# Mutating a nanobody against a bacterial metal-sulfur cluster assembly factor

Target, a bacterial metal-sulfur cluster assembly factor: MTKEKILQSLKKIVDPELGINIVDLGLIYKIDIDQKKKTVKVVMTLTTPFCPFNNYLIEQVKDTLNNFKFGKVNLQLTFDPPWDPEMMNSELKKKIKVNQSKIHESFKKPKRKKR

Starting nanobody (numbered sequentially, not by an antibody scheme): DVQLVESGGGVVQPGGSLRLSCVASGYSIRNLTLGWYRQAPGKEREKVAHITSDGIIDYADSAKGRFTISRDESKNTVYLQMNSLRPEDTAAYYCRAFRLRRLAEYWGQGTLVTVSS

Predicted starting complex, target first:
């Protein structure tokens, strides 16, 4: 059992509000596999601790890990560090719409003066 | 949509303090992730601090123990209290808001902080 196979299975878990899988969102902080003990530890976060879908996401992760027939599965939820949009994968970050404030008019190149 | 206006920058001696403000309009900050970033001349922009919509705070190592991010929902404003300022804190400071459901980020125009003898 490999970290990559676990990640591919976790990509099937989609945040219901965002329509984006939890791996691309950057919610999986760490995957540690002990091959000798057949154990796995997963450290994950959520975009916010008070989302109504949090229990659903946690249970989906547990169910996915249990399908790998580890002798022990440890799922740790943390908000240290809290989730940050920079944690999203690079393809998803390219889709972020960037807006600059309009209150501070940029100093534009002066228009050519007519004489 | 969301507009951000920073203020409170200026020139201060080493060891001094400044309080930056970022007033948001067009959307309530209670539903935003808000942060302070800075860019020194010739360097990439870096995070200083952020606060989630639920009030969870993270600081860059360079800011920890000296800077405090806070917010006031009634004024729709996020603050950065900067104490024990050093010359290396000299930078343009930017307020950022992130609106997750829109996958959108918003930047203010910045406010300049200069720490000089």
């Amino acid at each position: 059992m490999t970290k990559e196979k676990i990640l591919q299975s976790l990509k099937k878990i989609v945040d219901p509000e965002l329509g984006i899988n939890i791996v691309d969102l950057g919610l999986i902080y760490k995957i540690d596999i002990d091959q000798k003990k057949k154990t796995v530890k997963v450290v994950m976060t959520l975009t916010t601790p008070f989302c109504p879908f949090n229990n659903y996401l946690i249970e989906q992760v547990k169910d996915t890990l249990n399908n790998f027939k580890f002798g022990k599965v440890n799922l740790q939820l943390t908000f240290d560090p809290p989730w940050d949009p920079e944690m999203m994968n690079s393809e998803l970050k390219k889709k972020i719409k960037v807006n600059q404030s309009k209150i501070h008019e940029s100093f534009k190149k002066p228009k050519r003066k007519k004489r | 949509d969301v507009q951000l206006v920073e203020s409170g920058g200026g020139v201060v001696q080493p060891g001094g303090s400044l309080r930056l403000s970022c007033v948001a309009s067009g959307y309530s900050i209670r539903n935003l992730t808000l942060g302070w970033y800075r860019q020194a001349p010739g360097k990439e922009r870096e995070k200083v601090a952020h606060i989630t919509s639920d009030g969870i705070i993270d600081y860059a190592d360079s800011a920890k123990g000296r800077f405090t991010i806070s917010r006031d929902e009634s004024k729709n404003t996020v603050y950065l209290q900067m104490n024990s300022l050093r010359p290396e804190d000299t930078a343009a400071y930017y307020c950022r808001a992130f609106r997750l459901r829109r996958l959108a980020e918003y930047w203010g125009q910045g406010t300049l902080v200069t720490v000089s003898s």

All structures and binding changes described here are a model's predictions, not measurements.

## 1. T52→N

Binder T52, in CDR2, only grazes target P82 and W83. With asparagine in its place, the candidate ranks about level with the parent sequence (the best design so far), which is kept. N52 makes only faint contact with target T47, so the position probably contributes little in this setting.

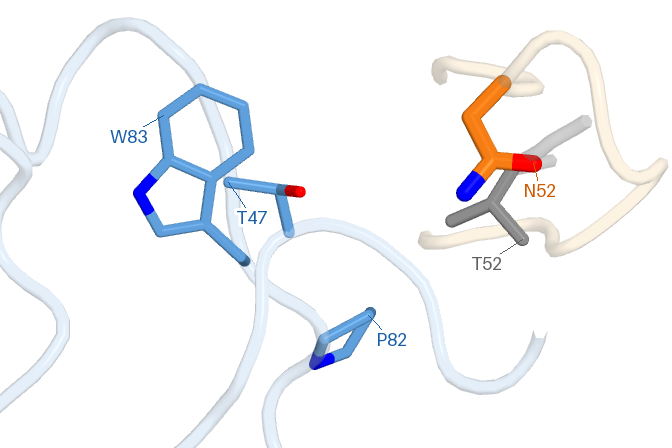
T52→N near target T47, P82 and W83, with the old side chain gray, the new one orange and target residues blue. In every panel, a dashed line is a polar contact in that particular model; the text goes by what most predictions agree on, which may be fewer bonds.

## 2. H50→I, L103→Y, Y106→S

Binder H50 in CDR2 rests against target D84. In CDR3, L103 contacts target I20 and M88 and pairs backbones with K97, while binder Y106 lies against target N99. The candidate is a far poorer predicted binder and is dropped. It cannot be placed reliably on the target. Tyrosine may be too bulky for the leucine's hydrophobic site, but any of these mutations could be responsible.

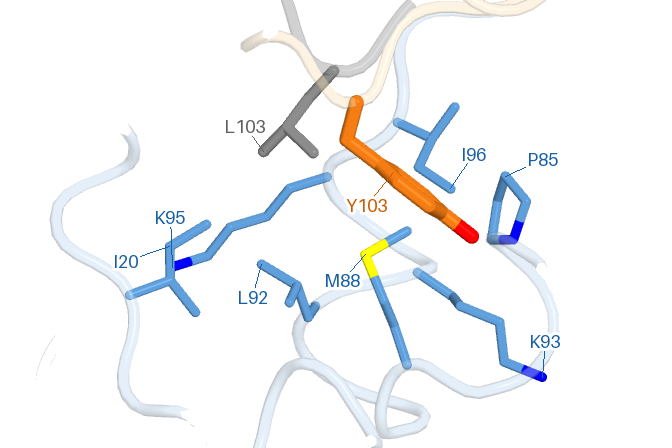
L103→Y laid onto the parent's pose, with target I20, M88, L92 and I96.

## 3. D54→N

In CDR2, D54 hydrogen-bonds to target T48 and sits against P49 and F50. The modelled interface deteriorates with the neutral amide, so aspartate stays. N54 holds on to target T48 and F50 but loses P49, while binder H50 gains a hydrogen bond to target D84. These small shifts do not clearly explain the decline.

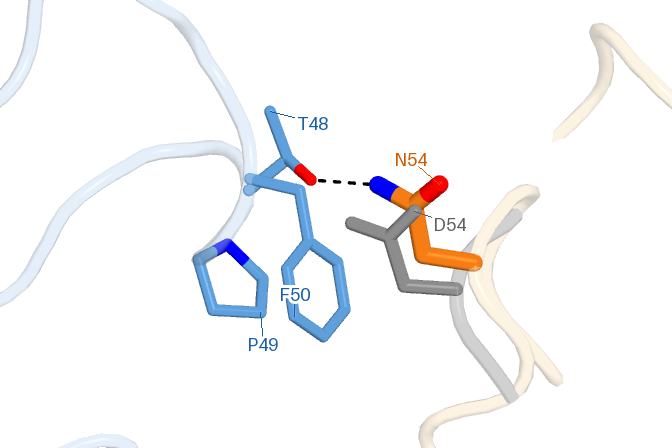
D54→N beside target T48, P49 and F50.

## 4. L100→S, Y106→Q

Both mutations fall in CDR3, where L100 nestles among target L18, T47 and W83, and binder Y106 meets target N99. This candidate ranks far lower and is discarded. No dependable binding arrangement emerges. Small, polar serine would probably leave the hydrophobic patch uncovered, though its effect cannot be separated from the loss of the ring at 106.

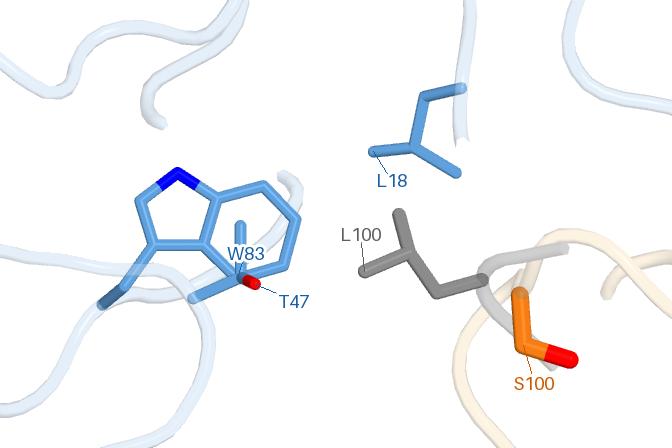
L100→S superimposed on the parent's pose, with target L18, T47 and W83.

## 5. H50→I, R101→S, Y106→N

Binder H50 contacts target D84, R101 in CDR3 brushes target L18, and binder Y106 leans on target N99. Predicted binding is far poorer, and the parent sequence stands. The model finds no convincing placement. As in candidate 2, H50→I comes with a polar, non-aromatic residue at 106, which casts suspicion on both changes without isolating either.

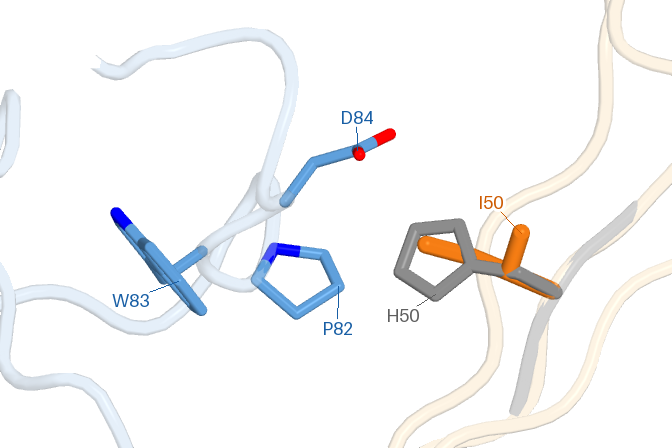
H50→I overlaid on the parent's pose, near target P82, W83 and D84.

## 6. L100→I, A104→V, Y106→F

Within CDR3, L100 contacts target L18, T47 and W83; A104 skims target I96, K97 and N99; and Y106 meets target N99. The ranking hardly moves, and the mutations are not adopted. I100 and F106 keep the same partners, V104 reaches target K97, and binder E105 loses a backbone hydrogen bond to target N99. Preserving an aliphatic side chain at 100 and a ring at 106 seems sufficient here.

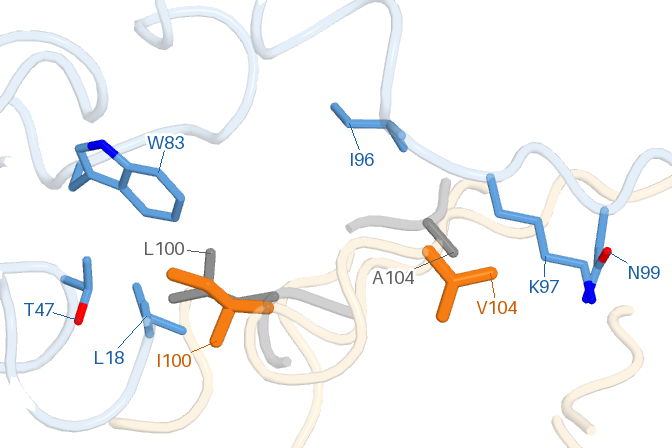
L100→I and A104→V with target L18, T47, W83, I96, K97 and N99.

## 7. D54→G

This mutation removes the CDR2 side chain that hydrogen-bonds to target T48 and contacts P49 and F50. The candidate ranks higher and becomes the parent sequence. G54 only grazes those residues, so added contact is not the explanation. Since asparagine also removes the charge yet ranks lower, the benefit may come from glycine's small size or backbone freedom.

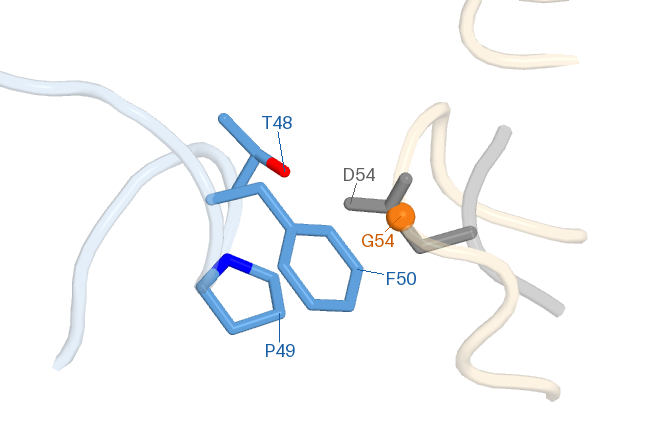
D54→G beside target T48, P49 and F50.

## 8. S53→G

Binder S53, next to the new glycine, lightly touches target T48. Removing its side chain gives a poorer predicted binder, so serine remains. G53 has no consistent target contact, and binder H50 loses a hydrogen bond to the backbone of target W83. Consecutive glycines may leave CDR2 too flexible.

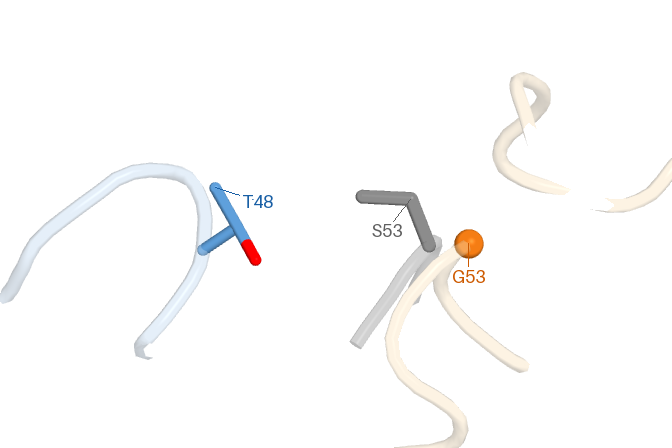
S53→G near target T48.

## 9. I57→T, D58→G

Both CDR2 residues lie near target P82, I57 marginally and D58 in direct contact. The modelled interface improves, and both mutations are carried forward. T57 and G58 each just brush the proline, leaving no new contact to explain the gain. Removing a carboxylate from beside a nonpolar ring might help, but neither mutation is tested alone.

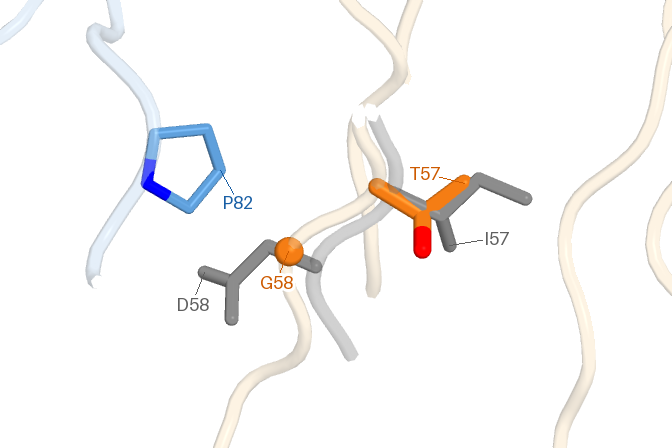
I57→T and D58→G near target P82.

## 10. S53→Q, A104→V

Binder S53 makes slight contact with target T48, as binder A104 does with target I96, K97 and N99. Predicted binding is essentially unchanged, so the parent sequence is retained. Q53 still only skims target T48, while V104 meets target K97. Elsewhere, binder T52 and R101 gain contact with target P82 and E17, respectively, but binder L103 loses target L92 and binder E105 loses a backbone hydrogen bond to target N99. Gains and losses plausibly cancel.

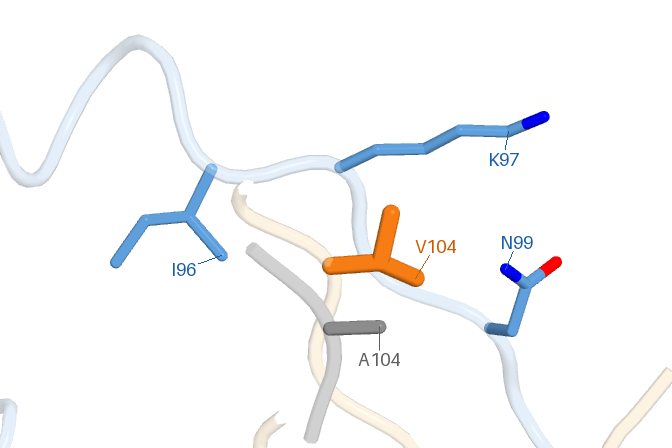
A104→V alongside target I96, K97 and N99.

## 11. H50→Y, G58→N, A104→L

Binder H50 hydrogen-bonds to the backbone of target W83 and rests on D84. Binder G58 grazes target P82, and binder A104 grazes target I96, K97 and N99. The candidate ranks far below the parent sequence and is set aside. Its position on the target is uncertain. Every mutation adds bulk, so crowding is possible, and the result adds to the indirect evidence for histidine at 50.

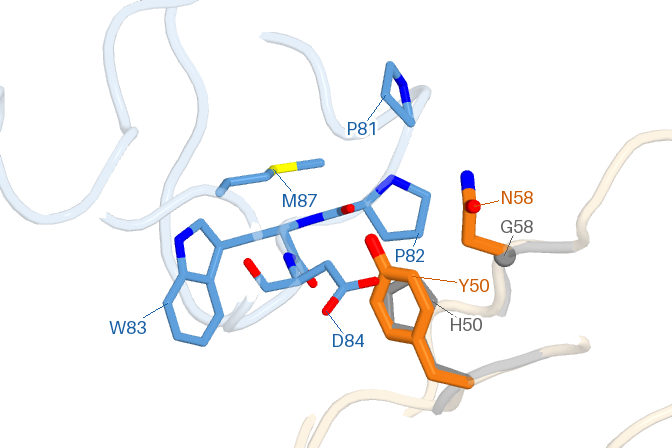
H50→Y and G58→N laid onto the parent's pose, with target P82, W83 and D84.

## 12. E105→I

In CDR3, E105 contacts target I96 and V98 and pairs backbones with the target strand at K97 and N99. Isoleucine makes a poorer predicted binder, and the candidate is not kept. The pairing and the I96 contact survive, but the V98 contact disappears. Binder T33 also loses target P85, and binder L103 loses target L92, suggesting a looser fit around the strand.

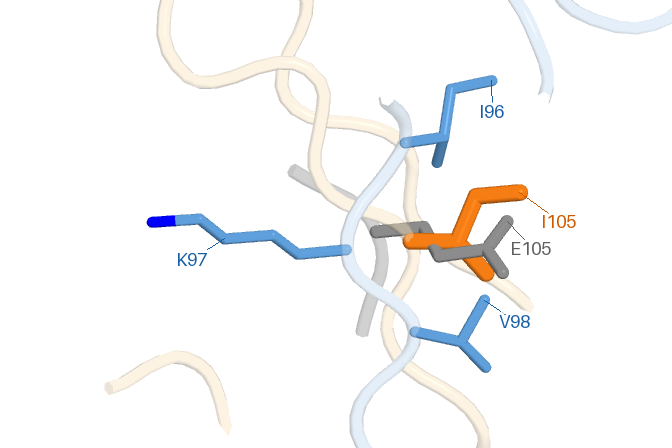
E105→I against target I96, K97 and V98.

## 13. I56→N

Binder I56, in CDR2, lies against target P49 and P82. With asparagine the modelled interface deteriorates, so isoleucine stays. N56 retains only P82. A polar amide is probably a poor match for these nonpolar proline rings.

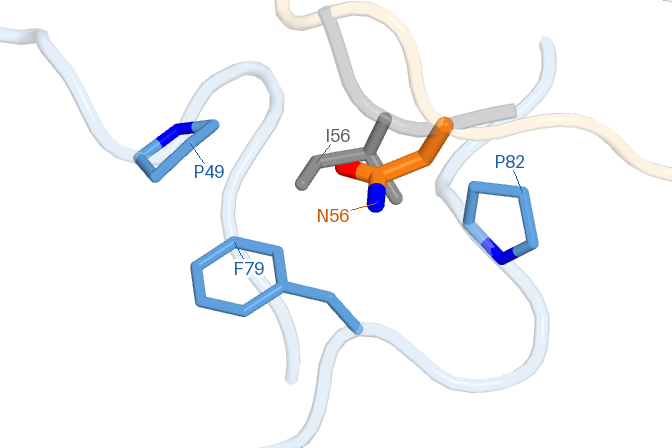
I56→N among target P49, F79 and P82.

## 14. I56→N, A104→V

The mutation of binder I56, which contacts target P49 and P82, is now paired with one at binder A104, on the fringe of target I96, K97 and N99. The pair ranks lower and is dropped. N56 again loses P49, and V104 reaches K97. Binder L103 loses target L92, while binder E105 and Q109 lose hydrogen bonds to target N99 and S101, respectively. Valine's extra contact apparently cannot offset a polar residue at 56.

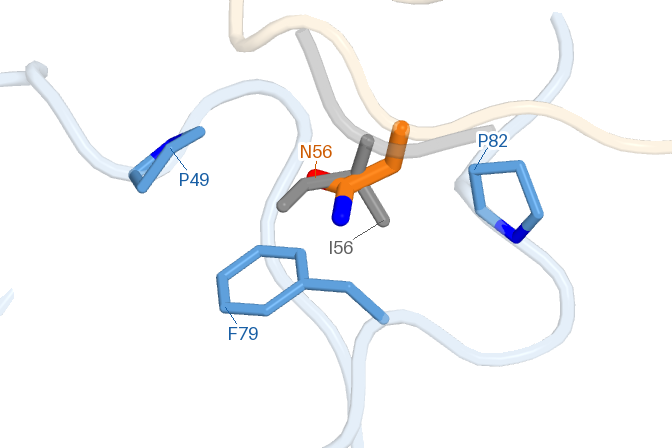
I56→N in this candidate, with target P49, F79 and P82.

## 15. T33→D, F98→L

T33 in CDR1 touches target P85, and F98 in CDR3 sits among target W83, P85, M88 and I96. The modelled interface deteriorates sharply, and neither mutation is kept. D33 retains P85, but L98 reaches only P85 and I96. Binder L100 trades target T47 and W83 for M88, and binder H50 loses its hydrogen bond to target W83, although binder R101 gains one to the backbone of target E17. Losing the ring, placing a charge by a hydrophobic patch, or both could be the cause.

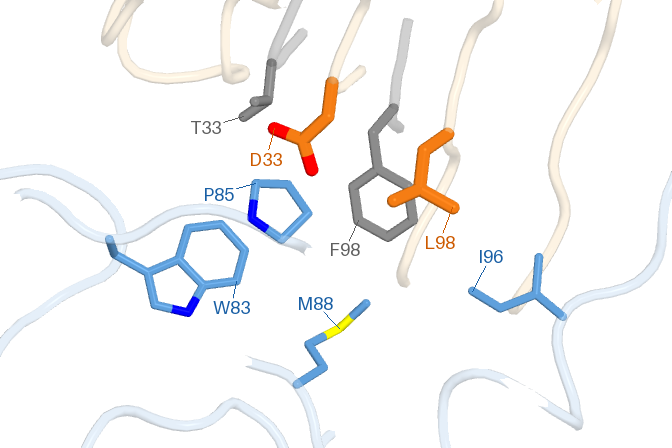
T33→D and F98→L with target W83, P85, M88 and I96.

## 16. T33→I, S53→Q, E105→I

Binder T33 contacts target P85, binder S53 brushes target T48, and binder E105 lies along target I96 to N99. The combination is a better predicted binder and becomes the parent sequence.

I33 now rests on target W83, Q53 skims target T47 and T48, and I105 preserves the strand pairing. Binder T52 gains target P82. The salt bridges from binder K47 and R96 to target D84 and E86 are lost, as is binder L103's contact with target L92. Since E105→I ranks lower alone and S53→Q belongs to a neutral pair, hydrophobic contact from I33 is a plausible source of the gain, though it is not isolated.

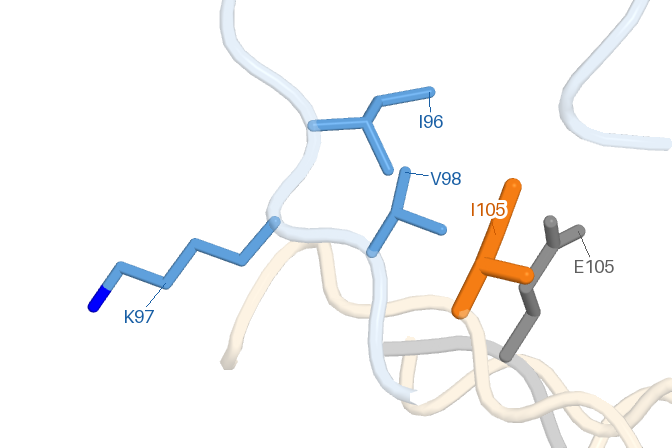
E105→I in this candidate, beside target I96, K97 and V98.

## 17. T52→N

The mutation from candidate 1 returns, with binder T52 now resting against target P82. This time the candidate ranks higher and takes over as the parent sequence. N52 keeps that contact, and neighbouring Q53 settles against target T48 and F50, although binder H50 loses its hydrogen bond to target W83. Asparagine may help position the remodelled CDR2, which would explain why it offers nothing in the starting loop.

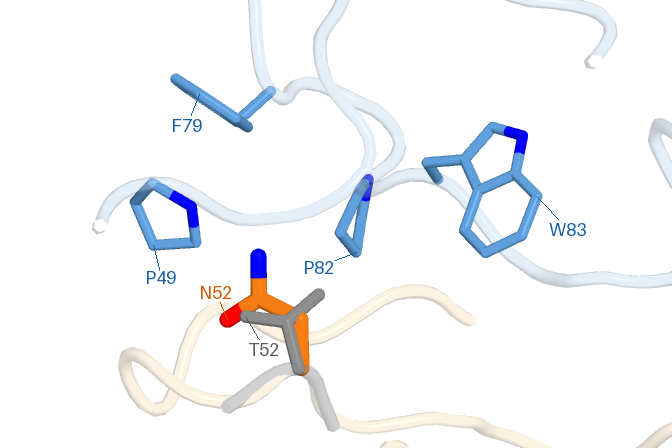
T52→N with target P49, F79, P82 and W83.

## 18. Q53→R, I56→L, I105→L

Binder Q53 hydrogen-bonds to the backbone of target T47 and contacts T48 and F50. Binder I56 meets target F79 and P82, and binder I105 meets target I96 while pairing with the strand. Predicted binding is poorer, leaving the parent sequence in place. R53 keeps only T48, L56 has unchanged partners, and L105 swaps target I96 for V98. Binder R101 gains contact with target E17. Losing glutamine's interactions is a likely cost, though the leucines may contribute.

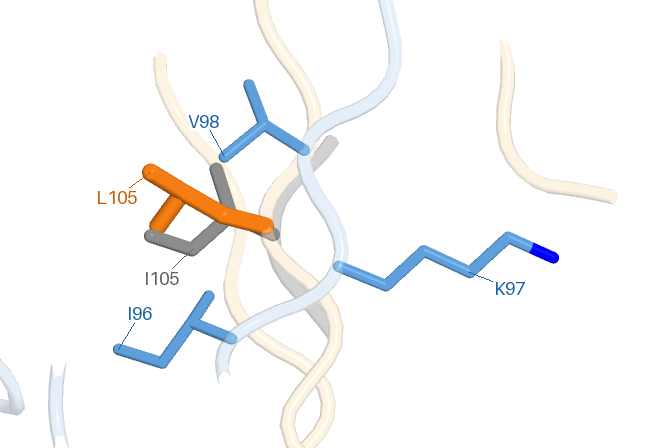
I105→L against target I96, K97 and V98.

## 19. F98→W

Binder F98 currently contacts target W83, P85 and I96. With the larger ring, the candidate ranks far lower and is rejected. W98 gains target M88 but loses W83. Binder R96 forms a salt bridge with target E86 and binder L103 reaches target I20, yet in CDR2, N52 loses target P82 and Q53 loses target T48 and F50. Both leucine and tryptophan at 98 give up target W83, suggesting that this site suits phenylalanine's size and shape.

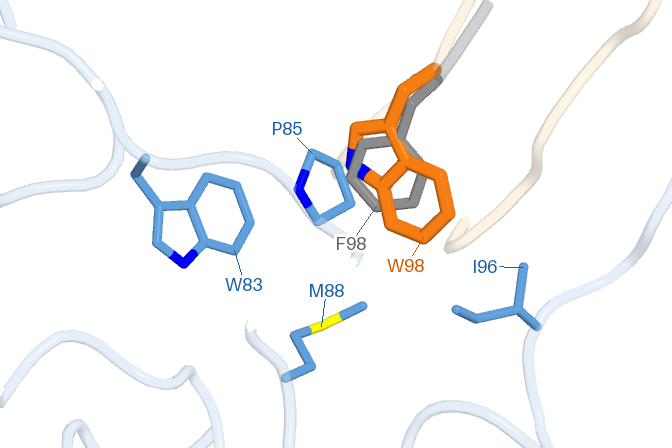
F98→W among target W83, P85, M88 and I96.

## The best design and what the predictions favor

Candidate 17 is the best overall and ranks far above the start. It carries T33→I, T52→N, S53→Q, D54→G, I57→T, D58→G and E105→I.

Final sequence: DVQLVESGGGVVQPGGSLRLSCVASGYSIRNLILGWYRQAPGKEREKVAHINQGGITGYADSAKGRFTISRDESKNTVYLQMNSLRPEDTAAYYCRAFRLRRLAIYWGQGTLVTVSS

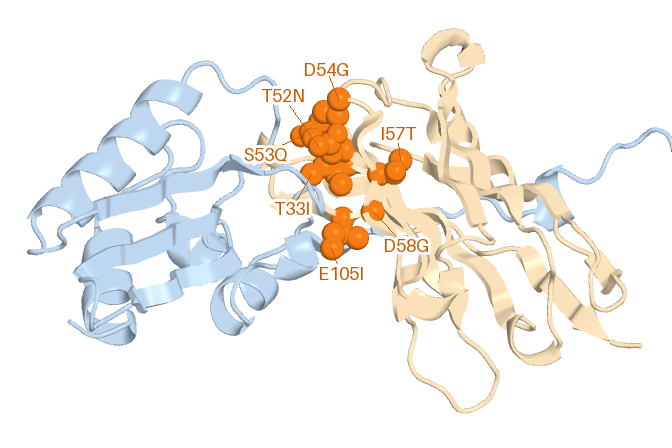
The final complex, with the target pale blue, the binder pale orange and side chains that differ from the start as orange spheres.

The predictions favor a binder that runs alongside target K97 to S101, held by backbone hydrogen bonds from binder L103, I105, W107 and G108. They also favor hydrophobic cover around target W83: phenylalanine at binder position 98, leucine or isoleucine at 100, and probably isoleucine at 33. Binder I56 supplies a nonpolar partner for target F79 and P82.

In CDR2, the preferred combination is glycine at 54, asparagine at 52 and glutamine at 53, which reaches the backbone of target T47. Polar contacts complete the modelled interface, with salt bridges from binder K47 and R96 to target D84 and from binder R101 to target E17, and a hydrogen bond from binder Y37 to target E86.

The predictions argue against resizing binder F98, making 56 polar, or placing glycine at 53. Replacing H50, putting serine at 100 or aspartate at 33, and removing the ring at 106 also look risky, although these changes appear only in combinations.